# Refining a minibinder against bacterial dihydrofolate reductase

A histidine on a surface loop marks this site on bacterial dihydrofolate reductase, the enzyme that regenerates tetrahydrofolate. Its ring can both pack against a partner and form hydrogen bonds, and the rest of the site mixes charged residues with hydrophobic ones.

Target sequence: MAQIILIAAMAENRVIGRDNKLIWHIPSDLRHFKQLTLGQIVVMGRRTFESIGRPLPKRTNVVITRSPHFQPEGVHVFHSLFEALEAFRKSDRIYIAGGADIYRQALPIADLMELTIVHRMYAGDAYFPEWNPSEWETVQTTHTTDTDGTQLVSLSFVTLRRVKKDEKYSYRG

Starting minibinder, 83 residues: NEEVEEFKVALKELVEKVKSLSEEELYQEELKIFEKFGVELSEKGKKELKEFVKKYKGASDKVFSKEFVHFFFSIYMKQALLS

Here is the predicted structure of the unmutated complex.
């Protein structure tokens, strides 16, 4: 079974966008996203795909939509997240890149989260779903400073892994 | 970041000229900035830049700067994502 990985950038208040657009422009977050997803399967909702405008180069682009006539060149289209995950179940990794509805659907079945936390509050209308911290352990955190446009901003790259039942109390030789 | 500092210099020089430029001259100065940073504007992008000039040429320096930064970086970062 493929490892299901949520990849998202969010503000301190979990905002991920406004009017189907990112509300910051941070080069190190862009590089981090590209580095993790290059050569990988990337699943997104139609609105997220349309905000990008064309398929991400050197990645398998998967778009979730119920629209019957949406079939851009270079994109795999499915009518549900489940259908997309089934089609790629034998792959090593599947990255879920939003938007908010797709993150919400994927969170219960995700194995990993690759989160960028932008250390600022932003107004927005789309949010990353709340998660239960007891179900997730932090594997790695990297802190850095970059620019959002011309303004300095602090951010963290956080890798979270789903805690397996009995992992804490298991003894293995 | 070296490019962001170069952009800040270009922005400052642009803002200092805004009131002395016609709409067409301002549009051309803005195109020079996009070209300097390797950002290719489609015909749609050029139309949007002309609308930007009409909308913001009369704005305060602060409003103009903020809106130009947003306009520029939304395009610049999308091009970088797709490269």
């Amino acid at each position: 079974m493929a490892q299901i990985i949520l990849i998202a950038a969010m503000a301190e208040n979990r905002v991920i966008g406004r009017d189907n657009k990112l509300i910051w422009h941070i080069p190190s977050d862009l590089r981090h996203f590209k580095q993790l997803t290059l050569g990988q399967i990337v699943v997104m909702g139609r609105r997220t795909f349309e905000s990008i405008g064309r398929p991400l180069p050197k990645r398998t682009n998967v778009v979730i939509t119920r629209s019957p006539h949406f079939q851009p060149e270079g994109v795999h289209v499915f009518h549900s997240l489940f259908e997309a995950l089934e089609a790629f179940r034998k792959s090593d990794r599947i990255y879920i890149a939003g938007g908010a509805d797709i993150y919400r659907q994927a969170l219960p079945i995700a194995d990993l989260m690759e989160l960028t936390i932008v250390h600022r509050m932003y107004a927005g209308d789309a949010y990353f779903p709340e998660w239960n911290p007891s179900e997730w352990e932090t594997v790695q955190t990297t802190h850095t400073t970059d620019t959002d446009g011309t303004q300095l901003v602090s951010l963290s790259f956080v890798t979270l892994r789903r805690v397996k039942k009995d992992e804490k109390y298991s003894y293995r030789g | 970041n070296e490019e962001v500092e170069e952009f800040k210099v270009a922005l400052k020089e642009l803002v200092e000229k805004v009131k002395s430029l016609s709409e067409e001259e301002l549009y051309q100065e803005e195109l020079k900035i996009f070209e300097k940073f390797g950002v290719e504007l489609s015909e749609k992008g050029k139309k949007e830049l002309k609308e930007f000039v009409k909308k913001y040429k009369g704005a305060s320096d602060k409003v103009f700067s903020k809106e130009f930064v947003h306009f520029f970086f939304s395009i610049y970062m999308k091009q970088a994502l797709l490269s």

All structures and binding effects described here are computed, and none has been measured. Each step alters the running best and is compared with it.

## Step 1: M77N

Met77, on the binder's fourth helix, rests against the target's His25, Pro27 and Leu30. With asparagine in its place, predicted affinity is far lower, and the change is dropped. No reliable model of the complex emerges. In this setting, a short polar side chain probably gives up methionine's packing without making up for it.

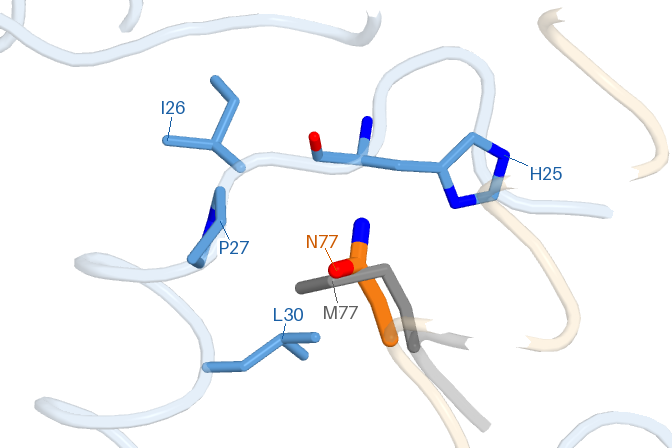
M77N beside target His25, Pro27 and Leu30, with the old side chain gray, the new one orange and the target's residues blue. In every panel, a dashed line is a polar contact in that particular model; the text goes by what most predictions agree on, which may be fewer bonds.

## Step 2: H70F

Binder His70, two turns earlier on the same helix, only grazes target His25. Phenylalanine here lowers predicted affinity, so the starting design stays. The variant's position on the target is uncertain, and no contacts are available to explain the loss.

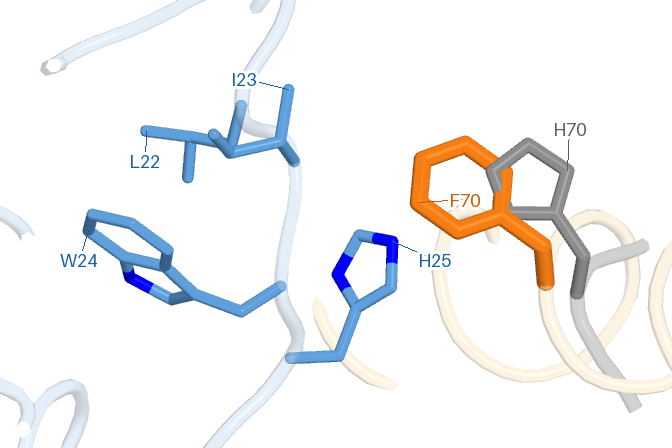
H70F near target Leu22, Ile23, Trp24 and His25.

## Step 3: M77I

Isoleucine replaces the binder methionine that lies against target His25, Pro27 and Leu30. Predicted affinity is much lower, and Met77 remains. The variant finds no dependable placement. Hydrophobicity alone seems insufficient, perhaps because isoleucine branches close to the backbone and cannot follow methionine's path.

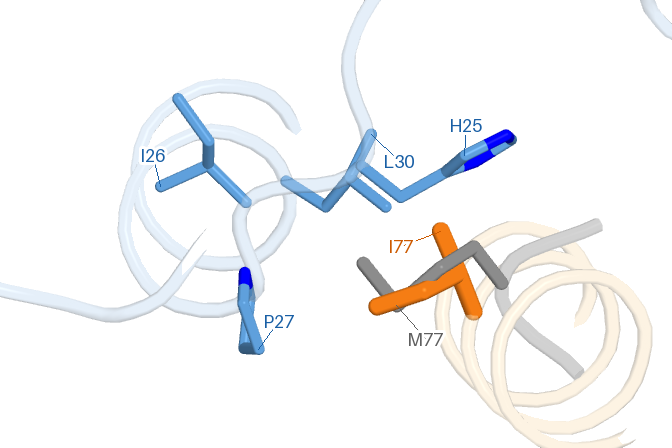
M77I with target His25, Ile26, Pro27 and Leu30.

## Step 4: F73D

The ring of binder Phe73, also on helix 4, touches target His25 and Gly149, linking two loops. Changing it to aspartate sends predicted affinity far lower, and the change is discarded. The bound arrangement is unresolved, but a likely cost is the loss of a flat packing surface, compounded by a charge that is hard to draw out of water.

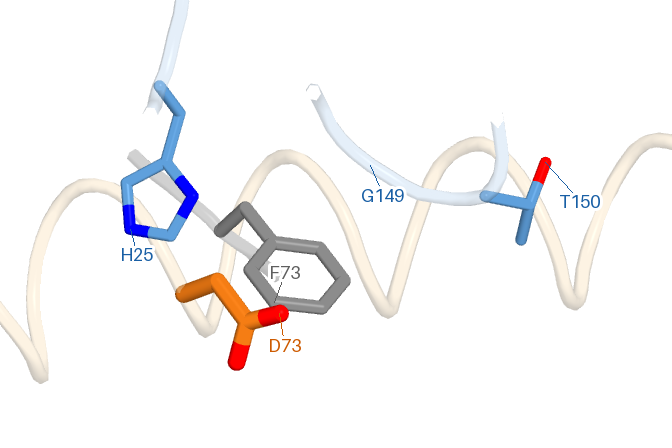
F73D with target His25, Gly149 and Thr150.

## Step 5: S74H/L81F/L82Y

Three side chains on binder helix 4 grow into rings. Ser74 scarcely reaches target His25, Leu81 nestles among target Leu30, Phe33, Ile52 and Leu56, and Leu82 meets target Arg54 and Leu56.

The combination has far lower predicted affinity and is set aside. It yields no trustworthy complex. Crowding of the hydrophobic patch is plausible, though no single change can be blamed.

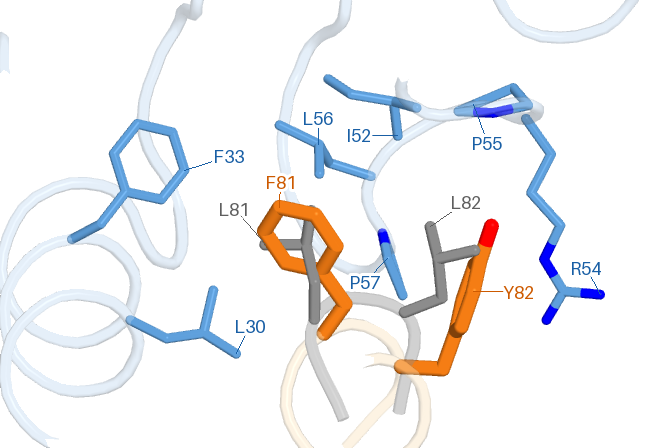
L81F/L82Y among target Leu30, Phe33, Ile52, Arg54 and Leu56.

## Step 6: K78E

On binder helix 4, Lys78 hydrogen-bonds to the backbone of target Ser51 and leans on target Ile52. Reversing its charge makes predicted affinity much lower, so lysine stays. The variant cannot be placed with confidence. Backbone carbonyls at the end of a target helix would suit a positive donor, and probably disfavor glutamate.

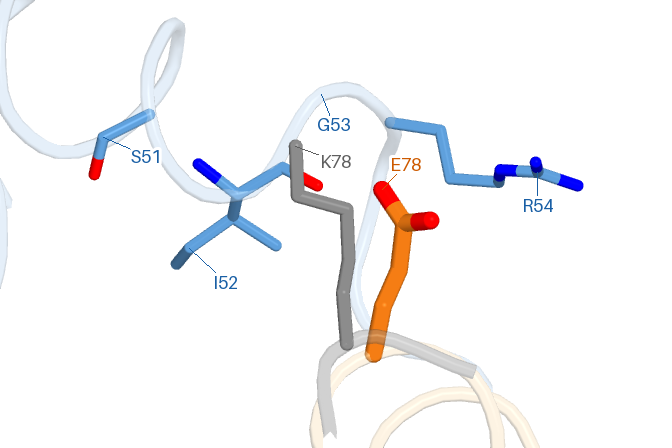
K78E near target Ser51, Ile52 and Arg54.

## Step 7: M77Y

Tyrosine takes over from binder Met77, the partner of target His25, Pro27 and Leu30. Predicted affinity comes out lower, and the starting design is still the running best. No clear binding mode appears. The rigid ring may fit this surface less well than methionine's flexible chain.

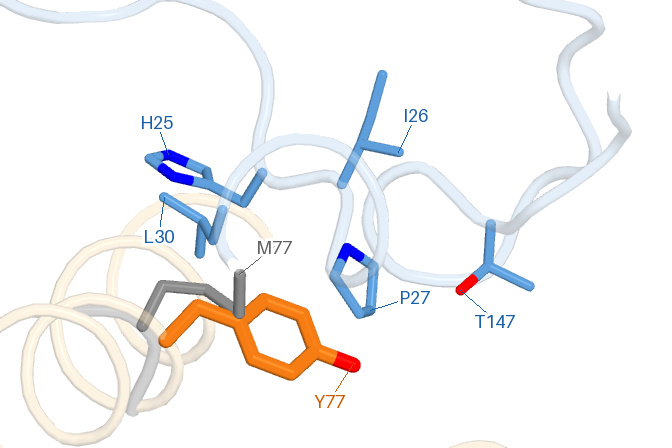
M77Y with target His25, Pro27, Leu30 and Thr147.

## Step 8: Y76K

Binder Tyr76 sits on helix 4 but makes no lasting contact with the target. With lysine there, predicted affinity is higher, and Y76K enters the running best.

The lysine has no steady partner either, and neighboring binder Met77 loses its contact with target Leu30. The contacts do not explain the gain, which may be an indirect effect of surface charge or of how the helix sits.

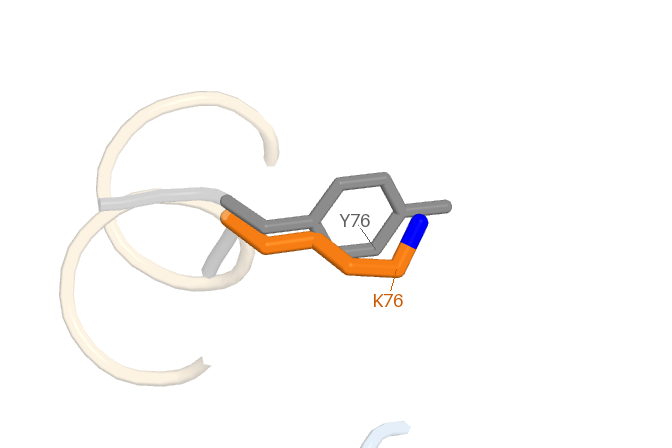
Y76K on the binder, with no target residue close enough to draw.

## Step 9: F73H/M77N/S83Q

In the running best, Phe73 touches target His25 and Gly149, while Met77 touches target His25 and Pro27. Ser83, the binder's last residue, hydrogen-bonds to target Lys34. Changing all three gives higher predicted affinity, and the set is carried forward.

Binder His73 keeps both of the old ring's partners. Asn77 lies against target His25 and hydrogen-bonds to it and to the backbone of target Trp24. Gln83 holds target Lys34 through its own backbone.

Contacts shift elsewhere too. Binder Glu67 gains a salt bridge to target Arg18, binder His70 settles against that arginine, and binder Val4 reaches target Gly149. Meanwhile, binder Phe7 and Val69 leave target Thr150, and binder Lys78 loses its bond to target Ser51.

M77N alone was very costly in step 1, so its effect evidently depends on the surrounding sequence. A shifted helix may let asparagine satisfy its polar groups, but the gain belongs to the three changes together.

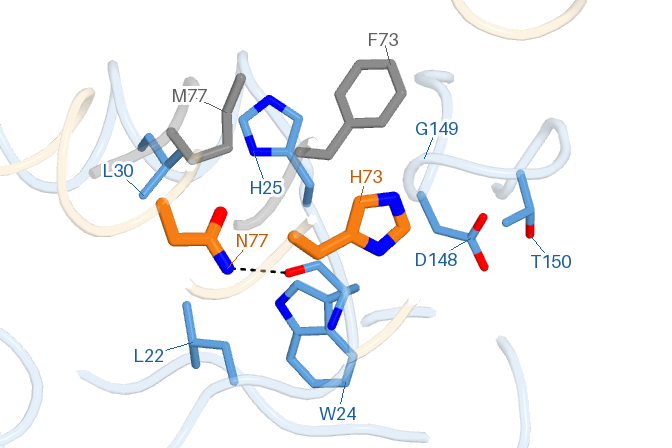
F73H/M77N with target Trp24, His25, Leu30 and Gly149.

## Step 10: H70D

Binder His70 now lies against target Arg18 and Ile23 and hydrogen-bonds to the arginine's backbone. Aspartate leaves predicted affinity far lower and is not kept.

Asp70 forms a salt bridge with target Arg18 but loses the packing and the backbone bond. Binder Lys66 also ends up near the arginine, bringing two positive charges together. An exposed ion pair apparently cannot repay these costs.

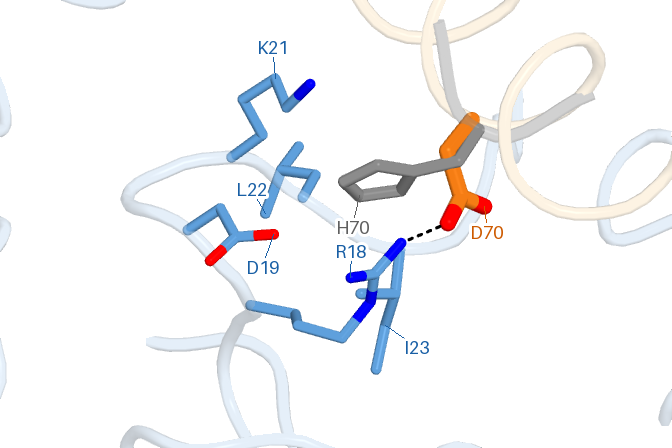
H70D beside target Arg18, Asp19, Lys21 and Ile23.

## Step 11: S74W

The binder's small Ser74, currently touching target Lys21, becomes tryptophan. Predicted affinity is essentially unchanged, and the running best keeps serine.

Trp74 touches the same lysine. Binder His70 adds a contact with it too, along with hydrogen bonds to target Arg18 and the backbone of target Leu22. There seems to be room for bulk here, but extra contacts need not raise predicted affinity.

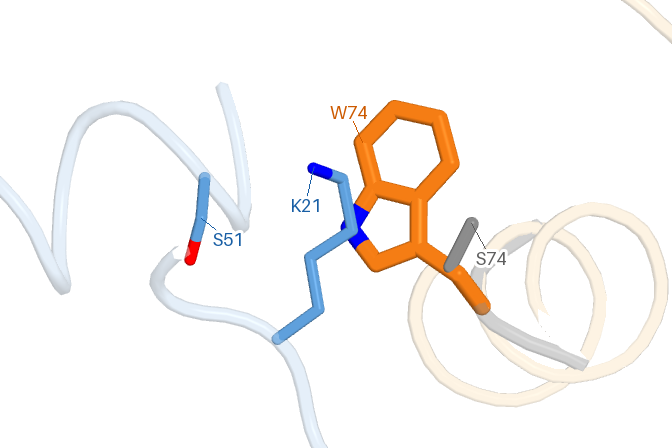
S74W with target Lys21 and Ser51.

## Step 12: E67W/K76N/K78L

This step removes three charges from binder helix 4. Glu67 pairs with target Arg18, Lys76 by now touches target His25, and Lys78 rests on target Ile52. The result is a much lower predicted affinity, so all three are retained.

The modelled complex is too uncertain to interpret. Losing the salt bridge is one possible cause, though its share cannot be separated from those of the two lysines.

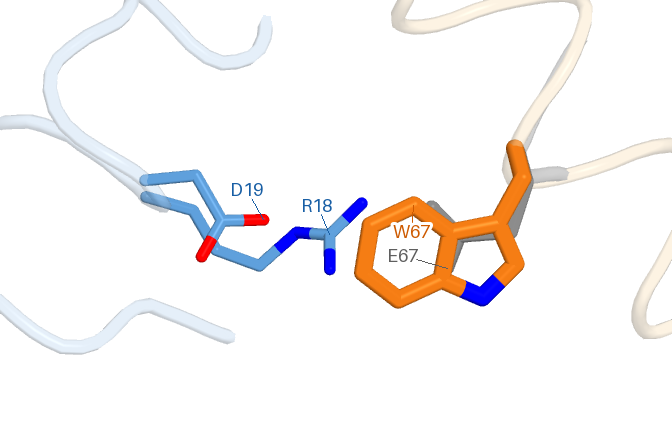
E67W near target Arg18 and Asp19, with the variant laid onto the earlier design's pose.

## Step 13: H70F

Phenylalanine again replaces binder His70, which in this design contacts target Arg18 and Ile23 and bonds to the arginine's backbone. Predicted affinity is far higher, and the variant becomes the running best.

Phe70 gives up the hydrogen bond and packs against target Arg18, Lys21 and Ile23, while binder Asn1 gains a contact with target Thr147. Arginine and lysine have long hydrocarbon stems, which together with isoleucine probably make a good bed for a nonpolar ring. The same change lowered predicted affinity in step 2, when position 70 had not yet engaged this surface. A rejected change can therefore deserve another look once the interface shifts.

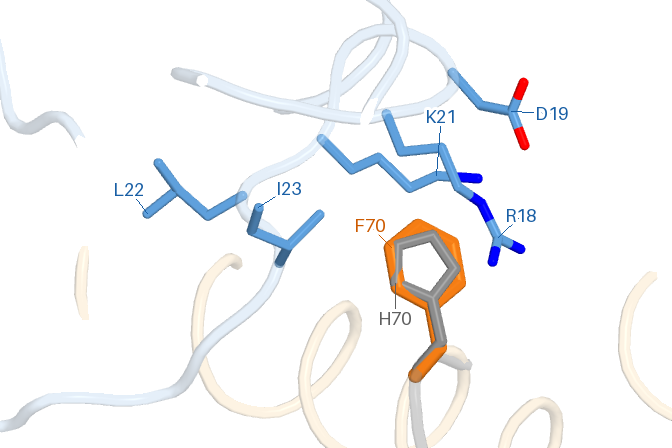
H70F with target Arg18, Lys21 and Ile23.

## Step 14: F70R

Arginine replaces the binder ring that lies across target Arg18, Lys21 and Ile23. Predicted affinity drops far lower, and Phe70 stays.

Arg70 forms a salt bridge with target Asp19, touches target Arg18 and bonds to its backbone, but it also puts like charges side by side. Its packing with target Lys21 and Ile23 is gone, as are the contacts of binder Asn1 with target Thr147 and binder Ser74 with target Lys21. As with aspartate, new polar bonds seem a poor trade for the ring's packing.

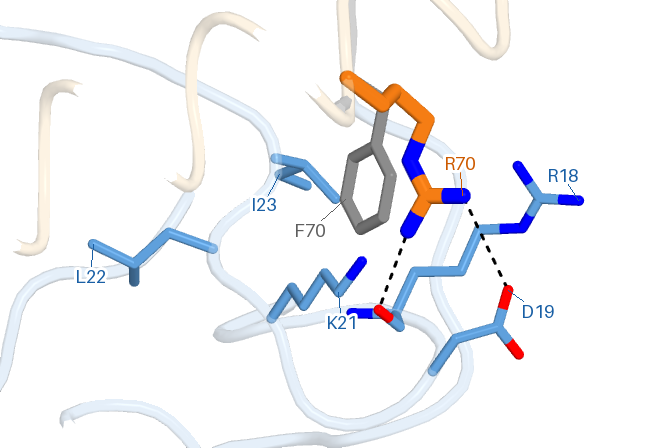
F70R among target Arg18, Asp19, Lys21 and Ile23.

## Step 15: N77Y

Binder Asn77 hydrogen-bonds to target His25 and the backbone of target Trp24. The tyrosine variant has far lower predicted affinity and is left behind. It shows no convincing bound structure. Tyrosine is probably too long to reproduce those close bonds, and it has now fared worse than both methionine and asparagine in their respective settings.

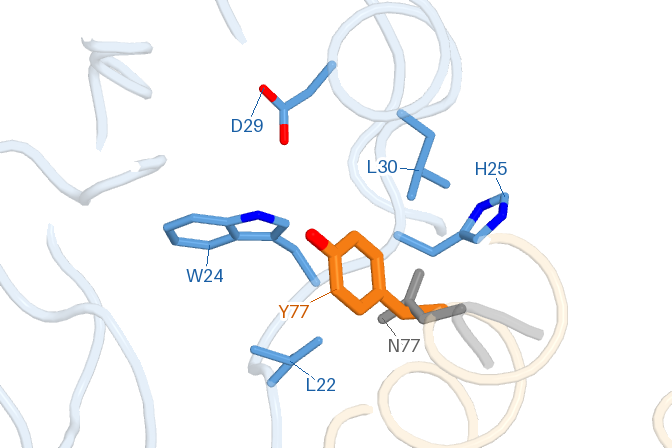
N77Y near target Leu22, Trp24, His25 and Leu30.

## Step 16: E67D

Binder Glu67 forms a salt bridge with target Arg18, and aspartate offers the same charge on a chain one carbon shorter. Predicted affinity is much lower, so glutamate remains. With no reliable placement to inspect, the reason is tentative, but the salt bridge may need glutamate's full reach.

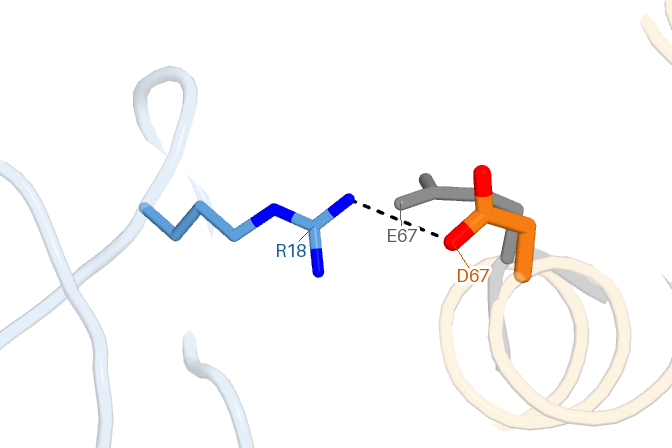
E67D beside target Arg18.

## The final design: H70F/F73H/Y76K/M77N/S83Q

The best design overall comes from step 13 and includes the changes from steps 8 and 9. Its predicted affinity is far higher than the starting design's, and its interface is modelled with confidence.

Final sequence: NEEVEEFKVALKELVEKVKSLSEEELYQEELKIFEKFGVELSEKGKKELKEFVKKYKGASDKVFSKEFVFFFHSIKNKQALLQ

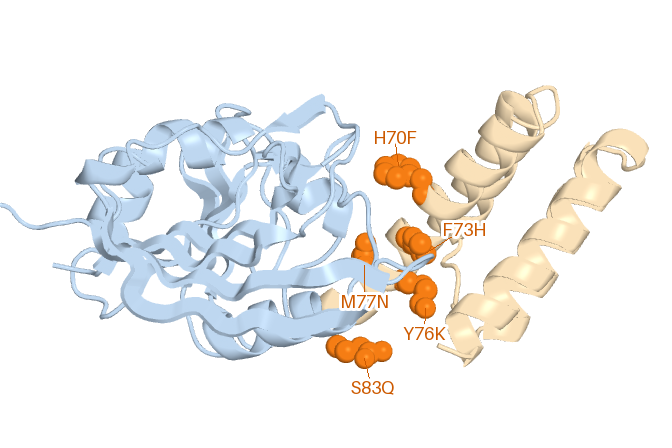
The whole final complex, with the target pale blue, the binder pale orange and the side chains that differ from the start as orange spheres.

## What this target wants from a binder

The predictions favor an interface carried by binder helix 4, supported by Asn1, Val4 and Lys8 along the target's Thr147 to Thr150 stretch. At one end of the helix, they favor a long acidic side chain at 67 for target Arg18 and a nonpolar ring at 70 for target Arg18, Lys21 and Ile23.

In the middle, the favored combination is a ring at 73 against target His25 and Gly149, lysine at 76, and a compact amide at 77 bonding to target Trp24 and His25. That amide is favored only alongside its companion changes. At the other end, the best design keeps Lys78 against target Ile52, leucines at 81 and 82 on the hydrophobic patch around it, and a backbone bond from position 83 to target Lys34.

The predictions disfavor either charge at binder position 70, acids at 73 or 78, isoleucine or tyrosine at 77, a shorter acid at 67, and enlarging 74, 81 and 82 together. Several of these preferences come from a single sequence background and may shift when neighboring residues change.